The target is a DUF1307 domain-containing protein from the bacterial family Erysipelotrichaceae. Its binding site is a largely hydrophobic surface, where strands rich in methionine and aromatic residues are flanked by helices and by loops that carry some charged side chains.

Target sequence: MKKFLAFACAAVLLAGCGSSEPKKETKTCSMEEAGMKMSIKMDAEDDVIKKMEMSYVFPGSMLGGDVSKLKEDDLKTMGDAVLSQLGIKEGEGIAAVFKADGKDLKATINIDLTKADTDILKKQFKMEGNTKNIKLSETVKSGEADGATCK

The starting design, a 69-residue minibinder: QRRRRRRRRRRRRSFKKMMLQMLVIILSELLKFLGSKGAKKIERVLEPVQKKEEEEEEEEEEEEEEEED

Co-folded model of the target and the binder:
């Protein structure tokens, strides 16, 4: 009662190409300007940047040796002042932290592009277009064209 | 072709301008917390950074004009 049908044309196994998880990628672009080391670490999903960490290292010689005179309260106040100058309210996806790094001073700006105020990103960070659709690949190319090393 | 030029220009301005703009803000706050020696050194760095931003914007305008001819 069971019949086997001869395969006249190959049974095409359509492997279900379901949606894959978002491709996560991290790139860090670094450059040096006037003796300062600068970098951006960018975390992307499907080539769309979701988070940025901007880092600036100021050599102690540039600061006149004043890093040892900066107290923890001064460093905190400096971070709060940067945020205030940017017009950032509490908990708006942007943080600024200053820390001593040996004789050097390190400033770190963390940006969550999914939470940060779009007008602040455009006005203060000079981001153009849709800030929720900034492409990592294009940003890396721009950085390399400007002399940055991206890894 | 004109749209490709605008996107290329926007891309260049986005990266370096973002880095330098934030650098200027940070240096301005540093001046408030440094002694006179440190402040003078920071002022020497700040002026060239701002001048470099102006030069890059001027270069982008020149590239656009050349392409239209």

The binder's first helix lays F15, M18, M19, M22, L23, I26 and L30 against this surface, while its second helix passes over target M62 and its neighbours. All structures and changes in binding described here are computed predictions, with no measurement to confirm them. Each mutant is made from the working design, the best sequence so far, and is compared with it.

## Mutant 1: R11G/K41R

R11G/K41R is predicted to be neutral. Binder position 11 lies in a loop and has no lasting contact with the target as either arginine or glycine. On the second helix, K41 hydrogen-bonds to the backbone of target S61 and rests against M62 and G64. Arginine, also long and positively charged, does the same. The starting sequence remains the working design.

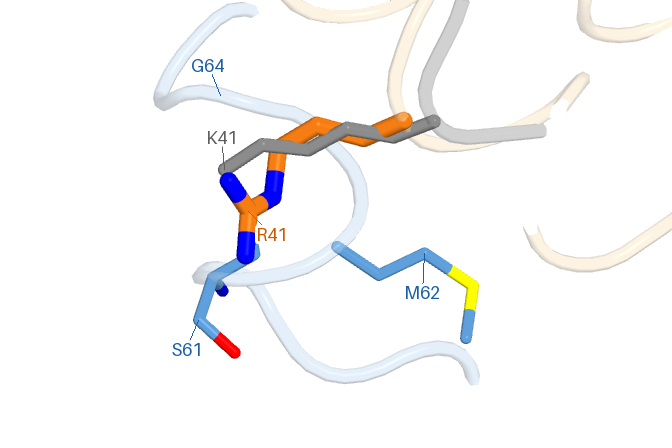
K41R beside target S61, M62 and G64, with the old side chain in gray, the new one in orange and target residues in blue. Dashes in these pictures mark polar contacts in a single prediction; a bond that most other predictions lack is treated as absent in the text.

## Mutant 2: G35N/K41Y

With G35N/K41Y, predicted affinity holds about steady. Binder G35 had a backbone hydrogen bond to target D66, which asparagine does not keep, and tyrosine at 41 gives up the contacts with target S61, M62 and G64. Packing shifts elsewhere, with binder L30 reaching target L63 and binder M18 leaving target M52. Either the lost hydrogen bonds matter little or the repacking offsets them. Neither mutation is kept.

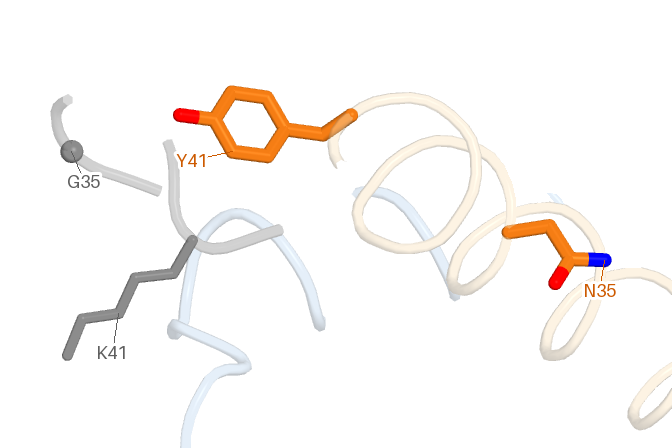
K41Y and G35N, with the old binder laid onto the new pose and no target residue near enough to draw.

## Mutant 3: K37Q/I42M

K37Q/I42M comes out level in the prediction and is set aside. Both positions are on the binder's second helix. Glutamine loses the contact that K37 made with target G64, and methionine keeps the contact of I42 with target M62 but not with L63. Binder K41 also loses its hydrogen bond to target S61, which suggests that this patch tolerates some loosening.

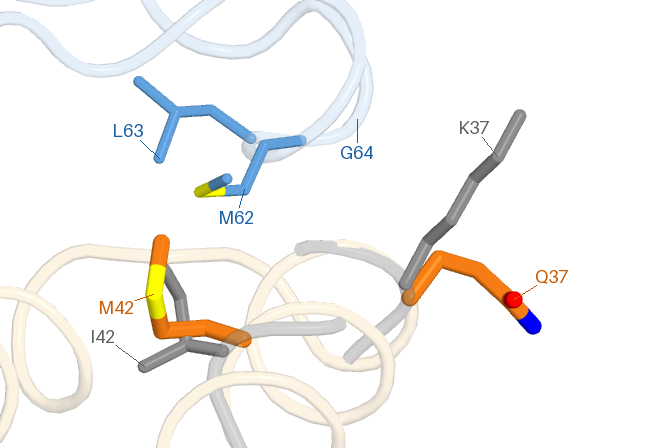
I42M and K37Q with target M62, L63 and G64.

## Mutant 4: F15Y/M22A

Predicted affinity falls with F15Y/M22A, so the working design stands. Binder F15 sat among target C29, M31, I40 and G143, while binder M22 lay against target M54, Y56, L86, I109 and F125. The mutant cannot be placed reliably on the target, leaving its new contacts unknown. Alanine would remove most of a well-surrounded side chain and tyrosine would add a hydroxyl to a largely nonpolar pocket, so either could be responsible.

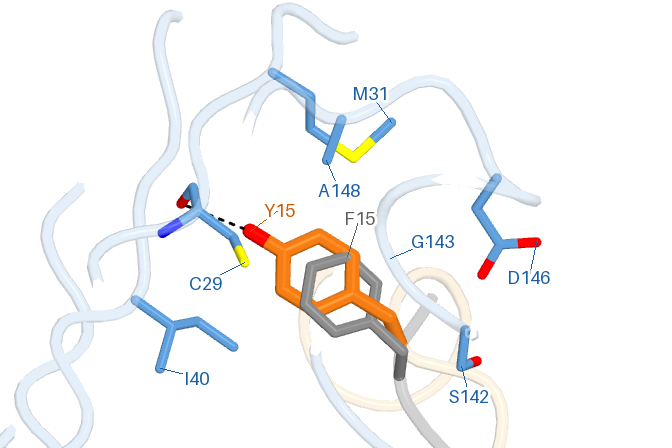
F15Y among target C29, M31, I40, S142, G143, D146 and A148.

## Mutant 5: F15R/I26M

F15R/I26M is expected to reduce affinity and is dropped. Binder I26 contacted target Y56, F58, F98, A107 and I109, a strongly aromatic patch. Methionine would replace its branched side chain with a longer, more flexible one, and arginine at 15 would bring a charge toward target M31 and I40. No dependable model of the complex emerges to separate these possibilities.

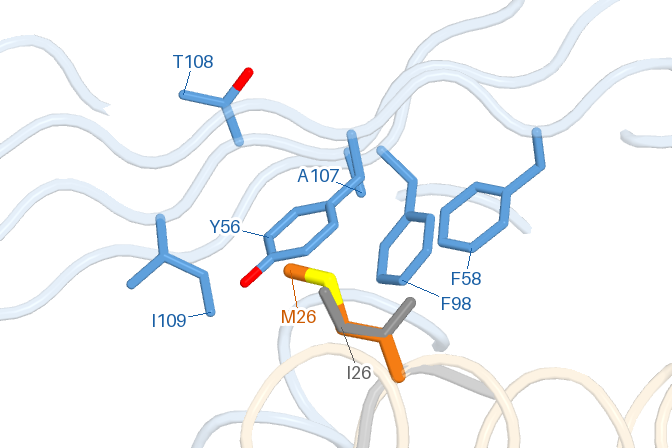
I26M with target Y56, F58, F98, A107 and I109.

## Mutant 6: K17E/M18N

The pair K17E/M18N is predicted to be deleterious. On the first helix, K17 lay against target K126, and binder M18 against target M52, F125 and M127. How the mutant sits is uncertain. Short, polar asparagine seems a poor substitute in that greasy cluster, although the charge reversal at 17 may also contribute. Both original residues stay.

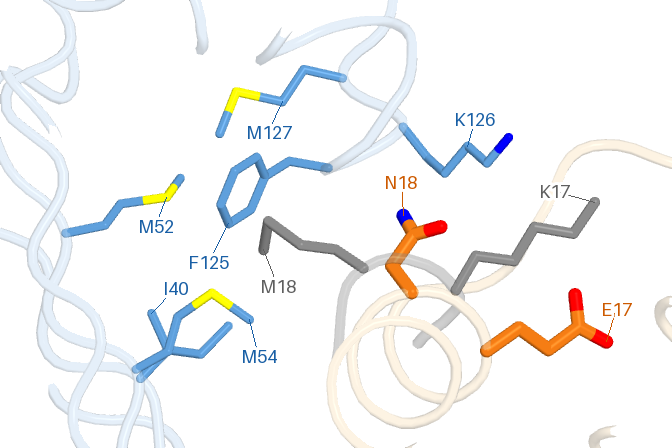
M18N and K17E near target M52, F125, K126 and M127.

## Mutant 7: S14L/F33W

S14L/F33W leaves the modelled interaction about as strong as before. Binder S14 only grazed target K126, whereas leucine reaches target M127 and I134. At the other end of the first helix, tryptophan keeps the contacts of F33 with target T77 and M78 and adds D74. Touching more of the target does not necessarily improve a design, and this pair is not carried forward.

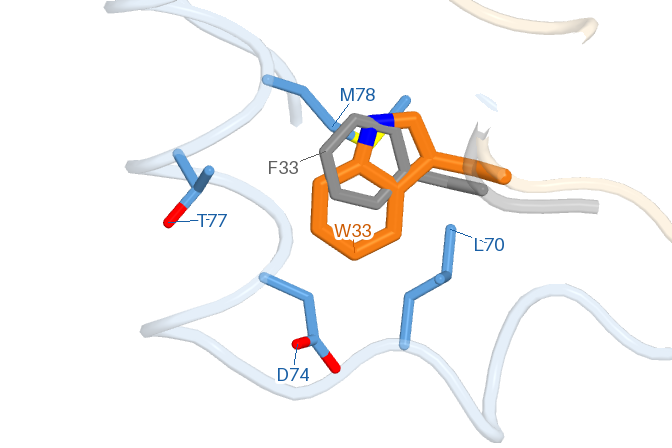
F33W beside target L70, D74, T77 and M78.

## Mutant 8: F15D/K41R

F15D/K41R is predicted to be neutral, leaving the working design unchanged. Aspartate only brushes the pocket around target C29, I40 and G143 that phenylalanine filled, and binder R41 keeps just target M62. Elsewhere, binder Q21 gains a hydrogen bond to the backbone of target Q124, and binder E57 forms a salt bridge with target K126. These gains may compensate for the missing ring. F15 is evidently more replaceable than its contacts suggest, a reason not to blame mutants 4 and 5 on position 15 alone.

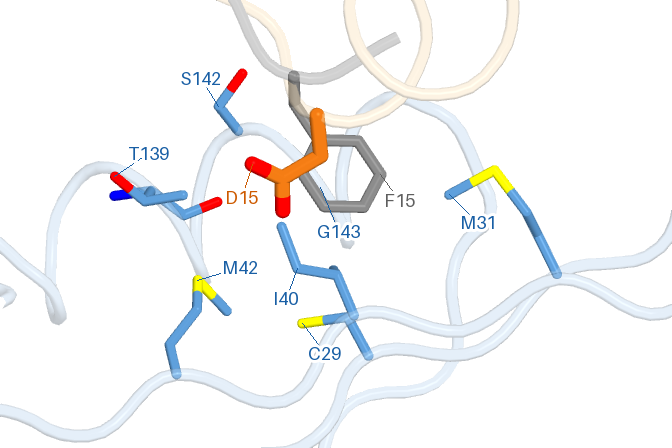
F15D with target C29, M31, I40, M42, T139, S142 and G143.

## Mutant 9: R10Q/I26R

R10Q/I26R comes out behind in the prediction, with no trustworthy placement on the target, and is discarded. Binder R10, in a loop, had no persistent contact to lose. Suspicion therefore falls on I26R, which would push a long, charged side chain toward target Y56, F58 and F98. Burying a charge without a partner is generally costly.

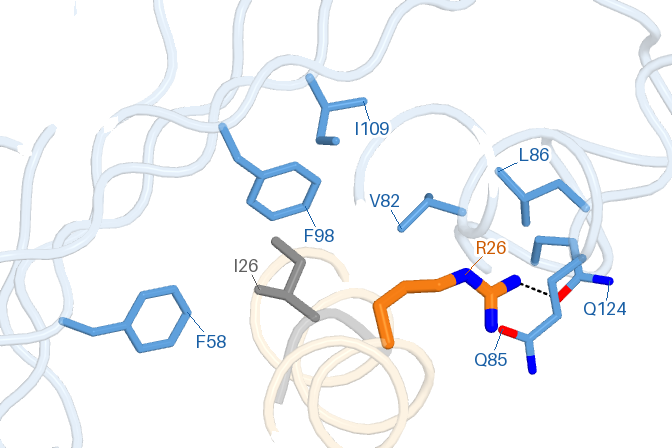
I26R amid target F58, V82, Q85, L86, F98 and I109.

## Mutant 10: L23A/L30M

The modelled interaction gets weaker with L23A/L30M, and both leucines are retained. Binder L23 covered target M36, Y56 and F58, and binder L30 met target F58, M78 and L105, so they flank the same aromatic ring. Alanine could leave a gap and methionine could fit differently, but the mutant's bound arrangement is too uncertain to show either.

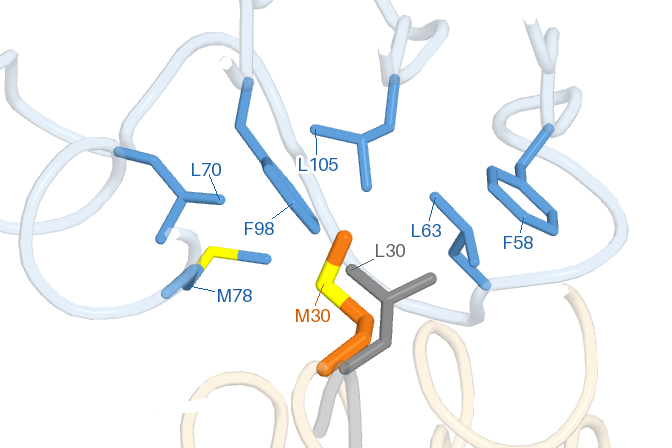
L30M with target F58, L63, L70, M78, F98 and L105.

## Mutant 11: L27F/E29D

L27F/E29D lowers predicted affinity and is not adopted. On the first helix, L27 touched target F58, while binder E29 lay against target A81 and V82. With no reliable structure, the explanation is conjecture. Phenylalanine may crowd the target's ring, and aspartate keeps a negative charge beside nonpolar residues while offering less carbon chain for packing.

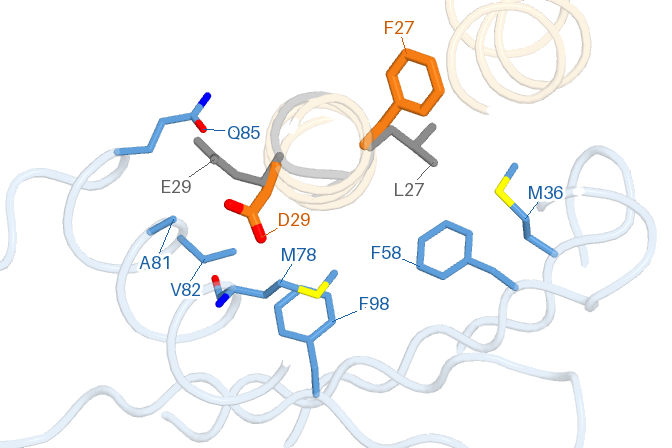
E29D and L27F near target M36, F58, M78, A81 and V82.

## Mutant 12: L23I/E29A

L23I/E29A is predicted to be deleterious, so the working design is unchanged. The prediction does not settle on a bound position. Isoleucine branches closer to the backbone than leucine and may fit less well against target M36, Y56 and F58. Alanine removes the charge at binder position 29 but may be too short to cover target A81 and V82.

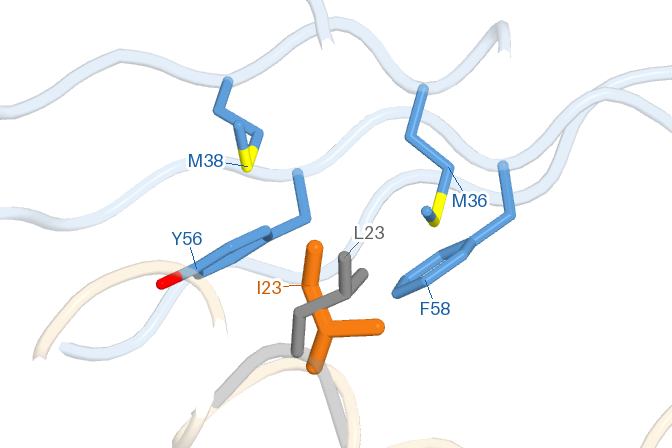
L23I beside target M36, M38, Y56 and F58.

## Mutant 13: M22Y/I25F

For M22Y/I25F, predicted affinity falls and the pair is rejected. Binder M22 reached in among target M54, Y56, L86 and F125, with binder I25 alongside on target Q85 and L86. Rigid aromatic rings may be too bulky for these adjoining spaces, though the new contacts cannot be established. Together with mutant 4, this hints that position 22 suits a flexible, medium-sized side chain, but neither mutant changes it alone.

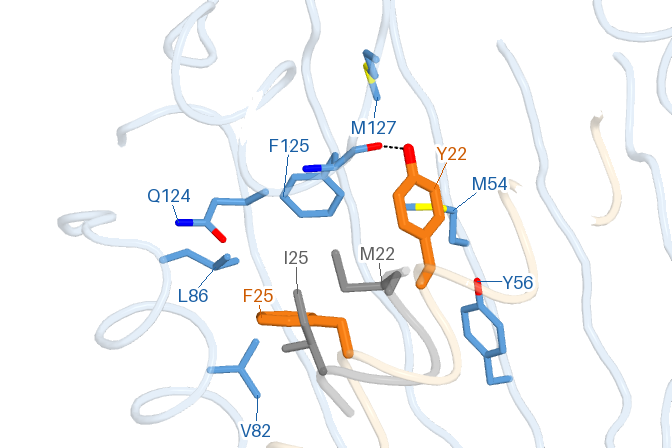
M22Y and I25F among target M54, Y56, V82, L86 and F125.

## Mutant 14: K16R/E29V

K16R/E29V is expected to enhance affinity and becomes the working design. Binder K16 simply rested against target D146. Arginine keeps that contact and adds a backbone hydrogen bond to D146 and a salt bridge with target E33. Valine at 29 holds on to target A81 and V82 and also reaches M78, while binder L30 loses touch with target L105.

Each substitution makes chemical sense, with a positive group between acidic residues and a nonpolar one on a hydrophobic helix face. Because they arrive together, neither can take sole credit.

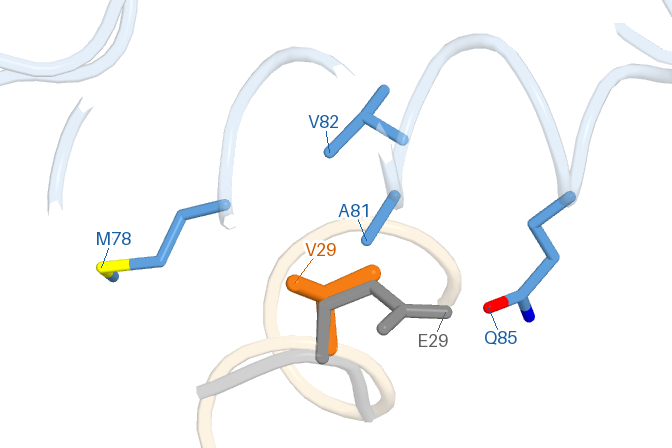
E29V against target M78, A81, V82 and Q85.

## Mutant 15: P48E/E63V

With P48E/E63V, predicted affinity rises sharply, and both mutations join the working design. Binder P48 had no stable contact, and glutamate merely skims target A34. Position 63, in the binder's tail, has no lasting contact before or after. Elsewhere, binder F15 gains a backbone hydrogen bond to target D146, and binder K17 leaves target K126.

These contacts do not explain so large a change. Proline lacks the backbone NH that a helix uses for hydrogen bonding, so replacing it may steady the second helix, but a contribution from E63V cannot be excluded.

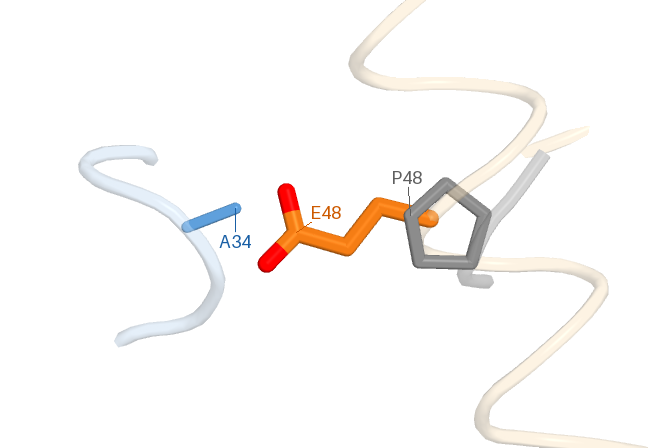
P48E near target A34.

## Mutant 16: M19T/V45Y

M19T/V45Y comes out far behind in the prediction and is not kept. Binder M19 stretched along target strand residues M38, S39 and I40. Threonine preserves the backbone hydrogen bond to target Y56 but lies only against I40. On the second helix, tyrosine at 45 keeps target M62 and trades M36 for A34. Target E33 also loses its contact with binder L20 and its salt bridge with binder K52. Poorer coverage of the strand is a plausible cause, and the bulky tyrosine may disturb the second helix as well.

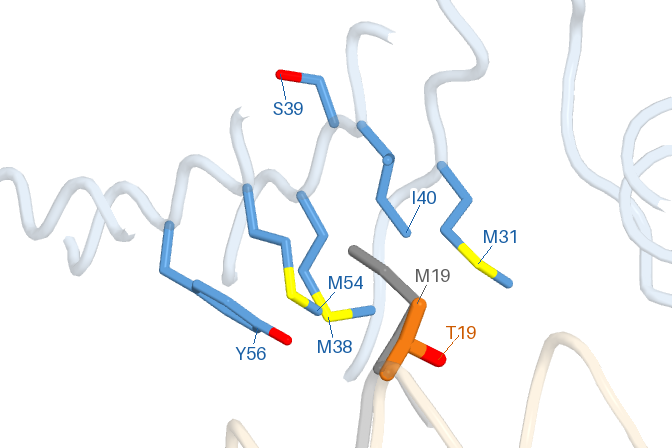
M19T with target M31, M38, S39, I40, M54 and Y56.

## Mutant 17: R13N/L30M

R13N/L30M weakens the modelled interaction and is left behind. In the working design, loop residue R13 lies against target D146 and makes a backbone hydrogen bond to it, whereas asparagine hardly reaches it. The hydrogen bonds from binder S14 to target S142 and from binder F15 to target D146 disappear too. Methionine at 30 adds target F98 and L105 to F58 and M78. The loosened polar network is the more visible loss, yet L30M also appears in mutant 10 and may carry a cost of its own.

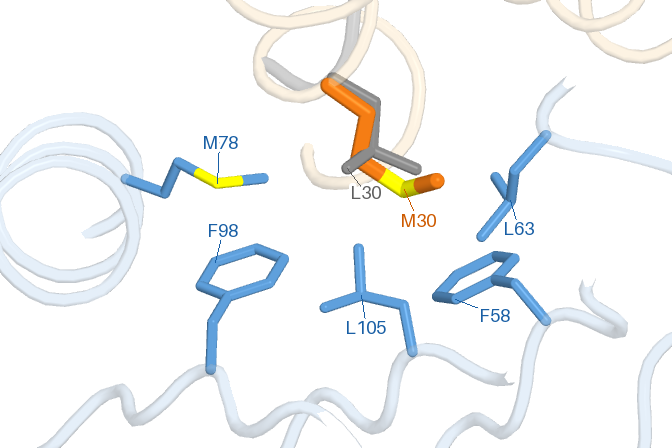
L30M among target F58, L63, M78, F98 and L105.

## Mutant 18: S14Q/I26A

S14Q/I26A is predicted to be beneficial and enters the working design. Glutamine exchanges the hydrogen bond of binder S14 with target S142 for one to the backbone of target K126, and leans on E128. Binder R12 gains a salt bridge with that same glutamate.

Alanine at 26 keeps only target F58, giving up Y56, F98, A107 and I109, while binder M19 and L23 newly reach target M31 and E33, respectively. The smaller residue may let the helix settle differently, or the new polar contacts may outweigh a loss of packing.

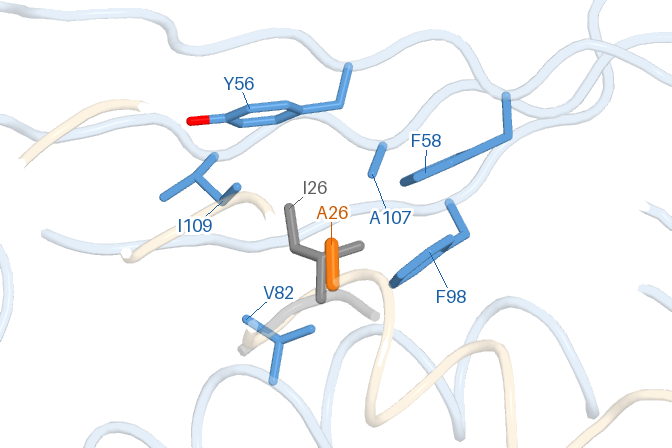
I26A with target Y56, F58, V82, F98, A107 and I109.

## What the target asks of a binder

The best design overall combines K16R/E29V, P48E/E63V and S14Q/I26A. Its predicted affinity is far above that of the start, and its interface is modelled with confidence.

Final sequence: QRRRRRRRRRRRRQFRKMMLQMLVIALSVLLKFLGSKGAKKIERVLEEVQKKEEEEEEEEEEVEEEEED

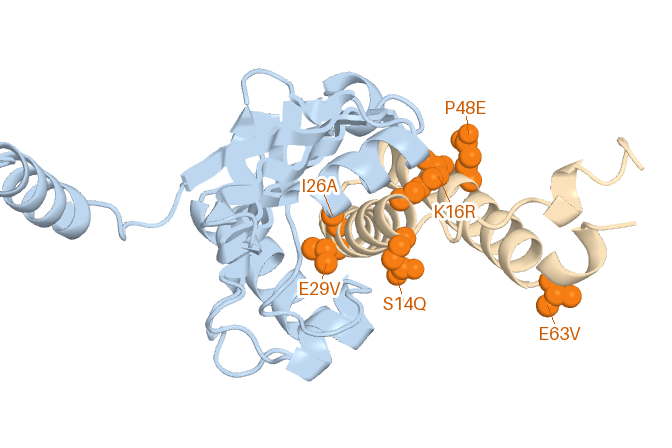
The whole final complex, with the target in pale blue, the binder in pale orange and side chains that differ from the start as orange spheres.

The predictions favor a first helix with an aliphatic face laid over target M38, I40, Y56 and F58 and the neighbouring helices. On the binder, that means flexible methionines at 18, 19 and 22, leucines at 23, 27 and 30, isoleucine at 25 and a compact nonpolar residue such as valine at 29. Position 26 can be as small as alanine. Phenylalanine fills the pocket at 15, although aspartate is tolerated in one pairing.

Near the start of that helix, the favored designs offer arginines at 12, 13 and 16 to target E128, D146 and E33, and glutamine at 14 to the backbone of target K126. The second helix supplies V45 to target M36 and M62 and K52 to target E33, and appears to fare better without proline at 48. Binder positions 33, 35, 37, 41 and 42 accept the substitutions tried.

Since every mutant changes a pair of residues, advice on any single position is an inference. With that limit, the predictions argue against short polar residues at 18 or 19, alanine or an aromatic ring at 22, a charge at 26, reshaping the leucines around target F58, and giving up the hydrogen bonds around target D146.